The target is Immunity protein 10 of a polymorphic toxin system from Saccharothrix.

Target sequence: MVEVTARYFRFVEDEDDEVLEAGFAETEDGTGFVLLIQRSLYEPEEQEVRLGMDTYCLVSGGQSIYGGLRRAIRLDQGLDLTLSSEAAELLELPVDLQVRLDGQVAAAAEVLDALPRIVMWGREEERPELLGFDDGRSQDRPT

Starting nanobody binder: DVQLQASGGGSVQAGGSLRLSCVASQNISIFPILGWYRQVPGSQRERVALIRHGRTSYAGSVEGRFTISRDNAKNSIYLQMNNLKPEDSAVYYCRARYFPEYWGQGTQVTVSS

A model of the two together, with the target as the first chain:
């Protein structure tokens, strides 16, 4: 199990770029660990579907892949992710990634609360198993 | 921190061409979203062209006339603008987005009839 630390969190609904985004970063300026998880704000058009863009997108280290999240487990001060082998290889991340949440509790909660809205969109075969996202408040949950 | 420097604007007659450049102070290969936007005084900023996850898209008003591209080796984003019209007159801004986002300072394009 490989652990990374996220200290900065941002949920964005960006009308100009037409994306919904959950972002996790080690540093405010994006050096070190970064993971962005994005989906389209609007129904994809036929061209986008043919290109496989009818699911969320994982972004890390200058690479991106549509789909590839298998499981996400929300913990009190953590987020455990399981990636497909293809996503892990492309993004240069471990298949089983532990994200330590070491930042502003309210900002982390906002991003985690939004995560199901992003990853449970689009093609069903890419939708991950989600654990611990029922009420969205990590500090209120037994761990 | 990333700085974006936009250039290549100027005055041109309708039907003419311009090429805008935006040079980043750091490696742009990490940015999944790169774009050009424009704004006329008194109006809201308008998206012109994007590269998003390796795909390009354009506002309907410029499709077929404008081309966005990137050159990672030169840390640069370009906008080739052909068959320019007076309504294309605006300040053009480049943008790069990863976790943080960065904007260029703008470059003025003026198209006379």
């Amino acid at each position: 199990m490989v652990e990374v630390t996220a200290r900065y969190f941002r949920f964005v609904e960006d009308e100009d770029d037409e994306v919904l985004e959950a972002g996790f970063a080690e540093t405010e300026d994006g050096t070190g660990f970064v993971l962005l998880i994005q989906r389209s704000l609007y129904e994809p058009e036929e061209q986008e579907v043919r290109l496989g863009m009818d699911t969320y997108c994982l972004v890390s280290g200058g690479q991106s892949i549509y789909g590839g999240l298998r499981r996400a487990i929300r913990l009190d001060q953590g987020l455990d992710l399981t990636l497909s082998s293809e996503a892990a290889e492309l993004l240069e991340l471990p298949v089983d990634l532990q994200v330590r949440l070491d930042g502003q509790v309210a900002a982390a909660a906002e991003v985690l609360d939004a995560l199901p809205r992003i990853v449970m969109w689009g093609r069903e075969e890419e939708r991950p198993e989600l654990l611990g996202f029922d009420d969205g408040r990590s500090q209120d949950r037994p761990t | 921190d990333v700085q974006l420097q936009a250039s290549g604007g100027g005055s041109v007659q309708a039907g003419g061409s311009l090429r805008l450049s935006c040079v980043a102070s750091q490696n742009i290969s990490i940015f999944p979203i790169l774009g050009w936007y424009r704004q006329v005084p008194g109006s809201q900023r308008e998206r012109v062209a994007l590269i998003r996850h390796g795909r390009t898209s354009y506002a309907g008003s410029v499709e077929g006339r404008f081309t966005i591209s990137r050159d990672n080796a030169k840390n640069s984003i370009y906008l080739q603008m052909n068959n320019l019209k007076p309504e294309d007159s605006a300040v053009y801004y480049c943008r790069a987005r990863y976790f943080p986002e960065y904007w260029g300072q703008g470059t003025q394009v003026t198209v006379s009839s």

All structures and binding effects here are computed predictions, not experimental measurements.

Q: Is the I30L+Y102K mutant predicted to bind more or less avidly than the incumbent, the starting binder?

A: Less avidly, so it is dropped. In CDR1, L30 sits more closely against target G62 and reaches Q63, while CDR3 position 102 loses its faint contact with target D29. Neither mutation can be blamed individually.

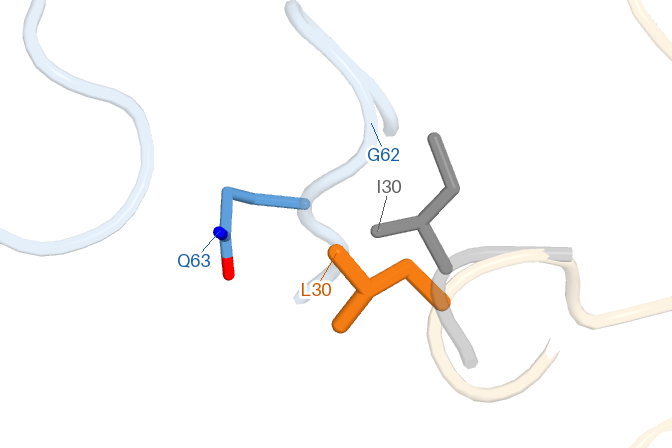
I30L beside target G62 and Q63, with the old side chain overlaid in gray, the new one orange and target residues blue. Throughout, dashed lines are the polar contacts of just the one model drawn; some don't hold up in repeat predictions, and the text doesn't count them.

Q: How does R55P+R95S stack up against the incumbent on modelled binding?

A: Far behind, and the mutant cannot be placed reliably on the target. It removes CDR2 R55, which lies against target L51 and M53, and CDR3 R95, which forms salt bridges with target D14 and D17. Lost positive charge or proline's backbone constraint could be responsible.

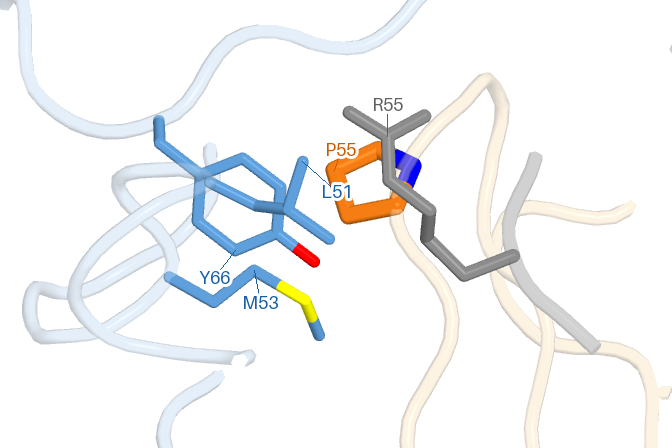
R55P with target L51, M53 and Y66.

Q: What is the predicted binding consequence of T56I+F99W?

A: Enhanced binding, making this the incumbent. In CDR3, W99 keeps most of phenylalanine's contacts, including target Y8, F9 and A25, and adds target V34 and a hydrogen bond to the E28 backbone. Position 56 makes no lasting contact either way. The larger ring and its NH donor plausibly help, though the mutations are not tested separately.

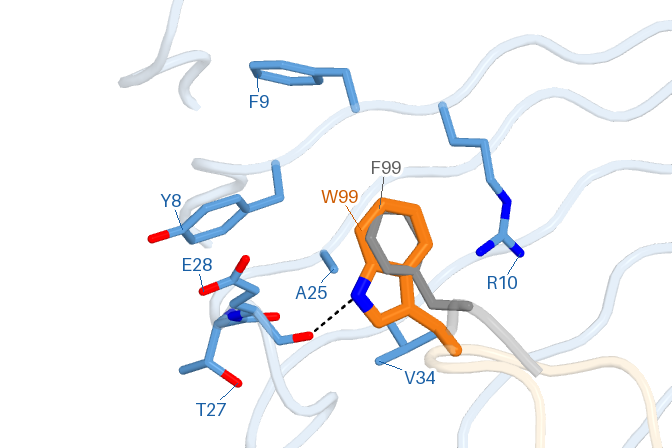
F99W among target Y8, F9, R10, A25, E28 and V34.

Q: Is H53N expected to bind more or less avidly than the incumbent?

A: More avidly, and it is kept. This CDR2 position still hydrogen-bonds to target Q38 and rests against C57 and Y66, but now bonds to Y66 through its backbone. The smaller amide may fit better, although neighbouring binder arginines also shift their contacts.

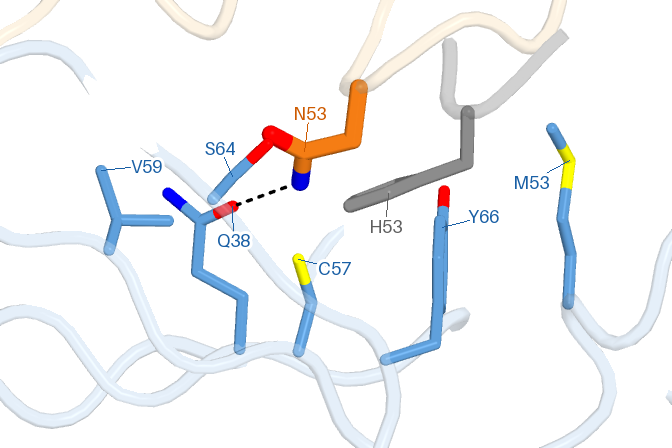
H53N with target Q38, C57, S64 and Y66.

Q: How does Y98M compare with the incumbent on computed binding?

A: It falls behind, so Y98 stays in CDR3. Methionine still meets target V34 and V59, but loses L36 and the hydrogen bond to the target G61 backbone. Tyrosine's broad ring and hydroxyl probably suit this hydrophobic patch and its polar edge.

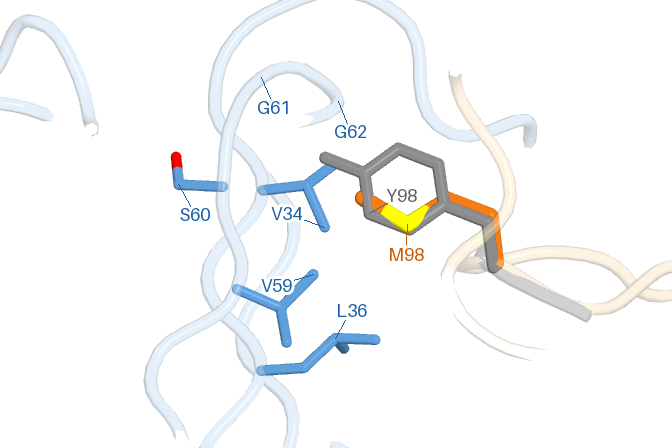
Y98M with target V34, L36, V59 and G61.

Q: What does P32N do to predicted binding?

A: It enhances binding and is carried forward. In CDR1, asparagine preserves proline's contact with target V59 and adds a hydrogen bond to target Q38, which proline's side chain cannot make. That bond may explain the gain, along with binder I30 now reaching target G61.

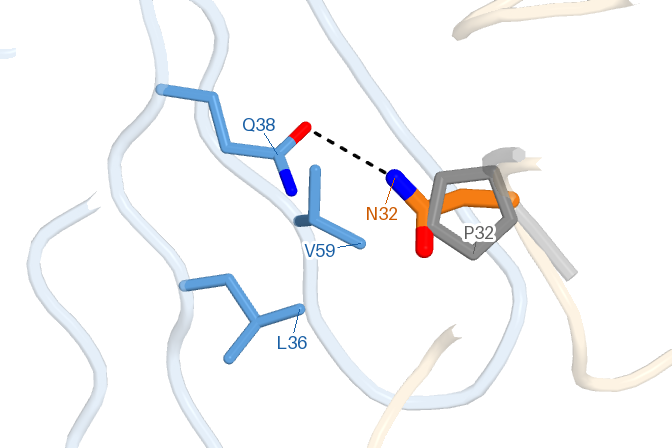
P32N beside target L36, Q38 and V59.

Q: Is L50R+R97T modelled as binding more or less avidly than the incumbent?

A: Less avidly, so neither mutation stays. In CDR2, R50 keeps leucine's contact with target D17 and adds a hydrogen bond to its backbone. In CDR3, T97 gives up salt bridges with target D14, D17 and E21. Leaving that acidic cluster likely outweighs any relief from repulsion by target R10.

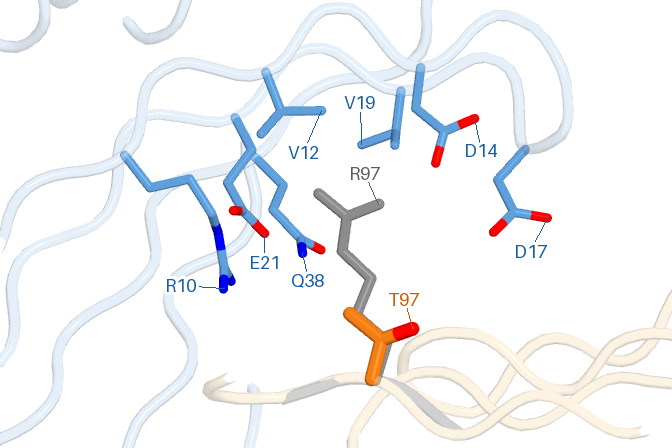
R97T with target R10, D14, D17 and E21.

Q: How does I30L alone stack up against the incumbent on predicted binding?

A: Roughly level, and I30 stays. Leucine keeps contact with target G61 but loses G62. This hints that Y102K causes the earlier pair's setback, although the surrounding binder now differs.

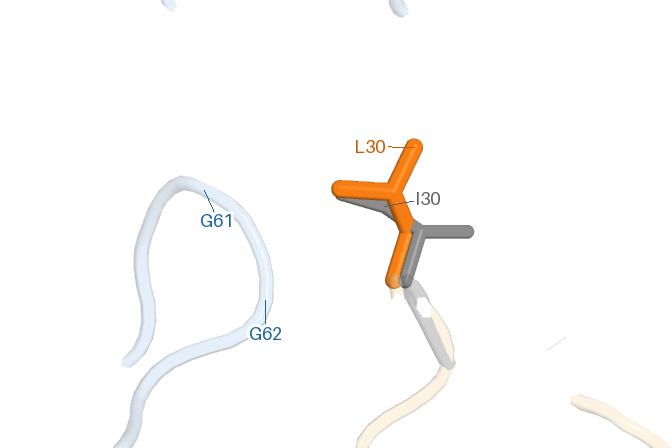
I30L next to target G61 and G62.

Q: What is the expected binding consequence of I28L+P100V?

A: Enhanced binding, and both join the incumbent. Their own contacts do not explain it: CDR1 position 28 stays off the target, and CDR3 V100 meets target D29 as proline does. Elsewhere, binder R47, R55 and Y98 gain contacts while Y37 and R95 lose some, suggesting an indirect adjustment.

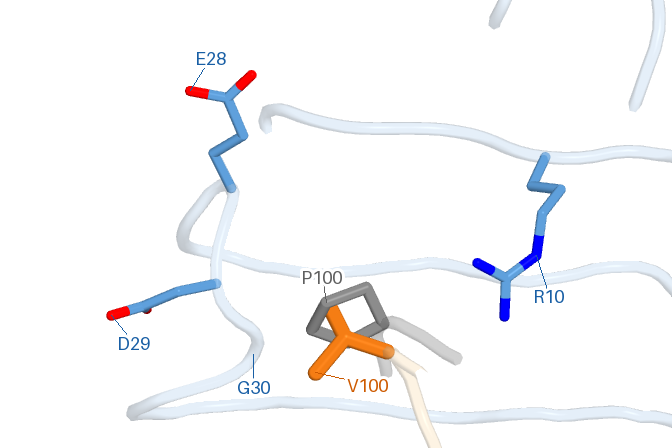
P100V with target R10, E28, D29 and G30.

Q: Is N32F+G54I predicted to bind more or less avidly than the incumbent?

A: Far less avidly, so it is discarded. In CDR2, I54 gains packing against target L51 and M53. F32 touches target Q38 and V59 but cannot hydrogen-bond to Q38, and binder N53 loses its bond there too. Disrupting this polar network, or losing glycine's flexibility, may be costly.

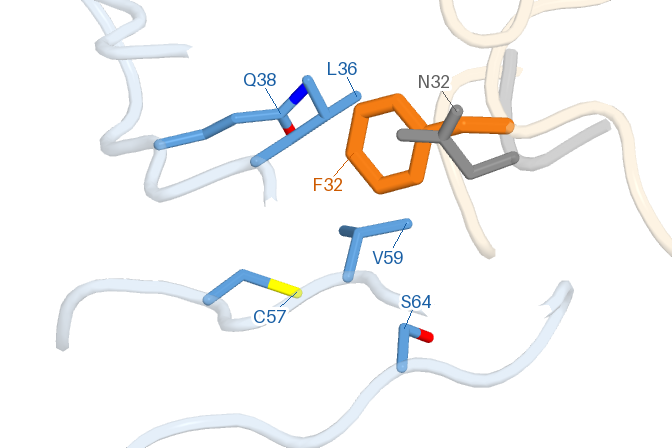
N32F with target L36, Q38 and V59.

Q: Where does R95H stand against the incumbent on modelled binding?

A: About level, so R95 remains. A hydrogen bond replaces the salt bridge to target D17, while binder framework Y37 regains contacts with target D16 and D17. A full positive charge seems dispensable here when polar contacts compensate.

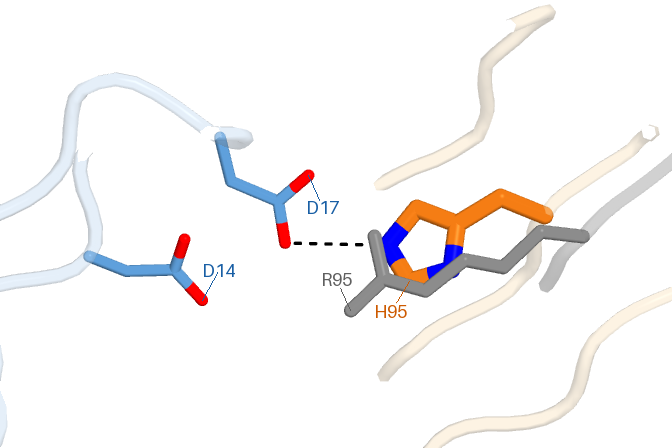
R95H beside target D14 and D17.

Q: What effect does N53Y+W99Y have on computed binding?

A: Greatly reduced binding, leaving the incumbent in place. Y53 keeps hydrogen bonds to target Q38 and Y66 but loses C57 and S64. Y99 bonds to the target backbone at Y8 and F9 but loses E28, V34 and L36, among others. Binder N32 also lets go of target Q38 and V59. Crowding at 53 and poorer filling at 99 are both plausible causes.

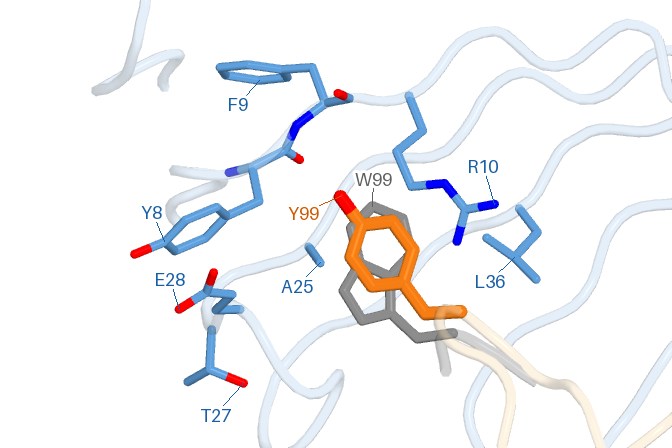
W99Y among target Y8, F9, R10, E28 and L36.

Q: Is I33P+V100L expected to bind more or less avidly than the incumbent?

A: Far less avidly, and both are dropped. L100 still meets target D29, but P33 only grazes target D17, which isoleucine rests against. Binder I30 and N32 lose contact with target G61 and V59, respectively. Proline may distort CDR1, though a cost from V100L cannot be excluded.

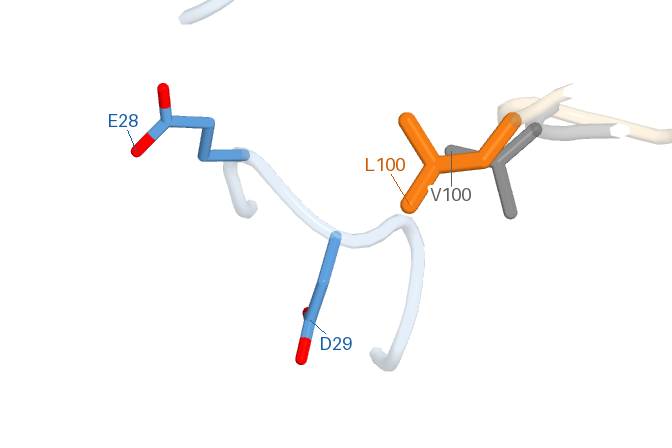
V100L beside target E28 and D29.

Q: How does S57G+R97K stack up against the incumbent on predicted binding?

A: Roughly level, so it is not adopted. In CDR2, G57 loses only a marginal contact with target E18. K97 forms salt bridges with target D14 and D17 instead of D17 and E21, suggesting that charge matters more here than arginine's shape.

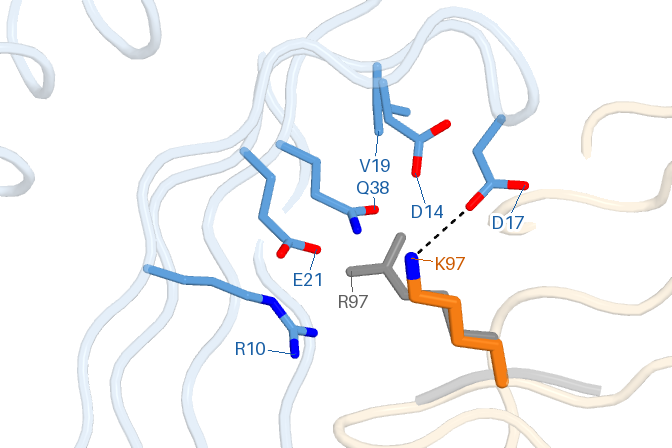
R97K with target R10, D14, D17 and E21.

Q: What is the modelled binding consequence of S29N+I33R?

A: Essentially unaltered binding, and the incumbent stands. Binder position 29 still just brushes target G62. R33 replaces simple contact with target D17 by salt bridges to D14, D17 and E21, but binder R52 loses its hydrogen bonds to the target backbone at D17 and E18. These changes may cancel.

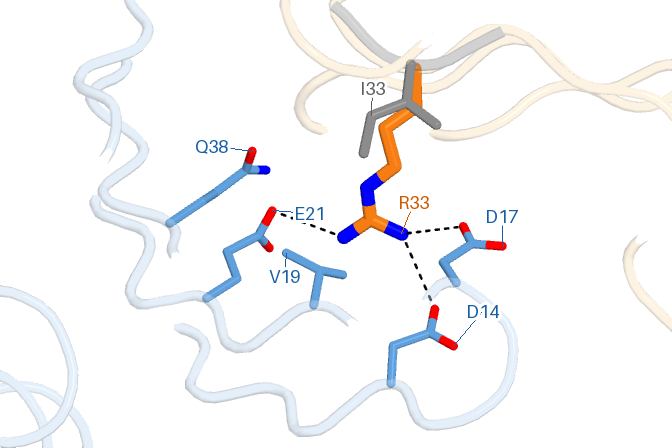
I33R with target D14, D17, V19 and E21.

The best design carries I28L+P32N+H53N+T56I+F99W+P100V. It is predicted to bind far better than the starting binder, with a confidently modelled interface.

Final sequence: DVQLQASGGGSVQAGGSLRLSCVASQNLSIFNILGWYRQVPGSQRERVALIRNGRISYAGSVEGRFTISRDNAKNSIYLQMNNLKPEDSAVYYCRARYWVEYWGQGTQVTVSS

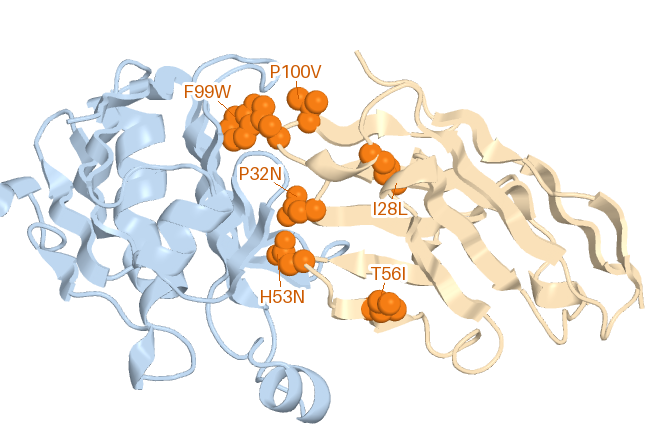
The final complex, with the target pale blue, the binder pale orange and mutated side chains as orange spheres.

The predictions favor large aromatics with hydrogen-bond donors in the binder's CDR3. W99 spans the target surface from Y8 to L36 and bonds to the E28 backbone, while Y98 covers target V34, L36 and V59 and bonds to the G61 backbone. Compact amides at binder positions 32 and 53 suit target Q38. The acidic target patch of D14, D17 and E21 appears to want arginine or lysine at binder position 97, and arginine or histidine at 95, but another arginine at 33 brings no evident gain.

The predictions argue against methionine at binder position 98. Less certainly, because these mutations come in pairs, they also disfavor bulky aromatics at 32 or 53, a smaller ring at 99, short neutral side chains at 95 or 97, and proline at 33 or 55.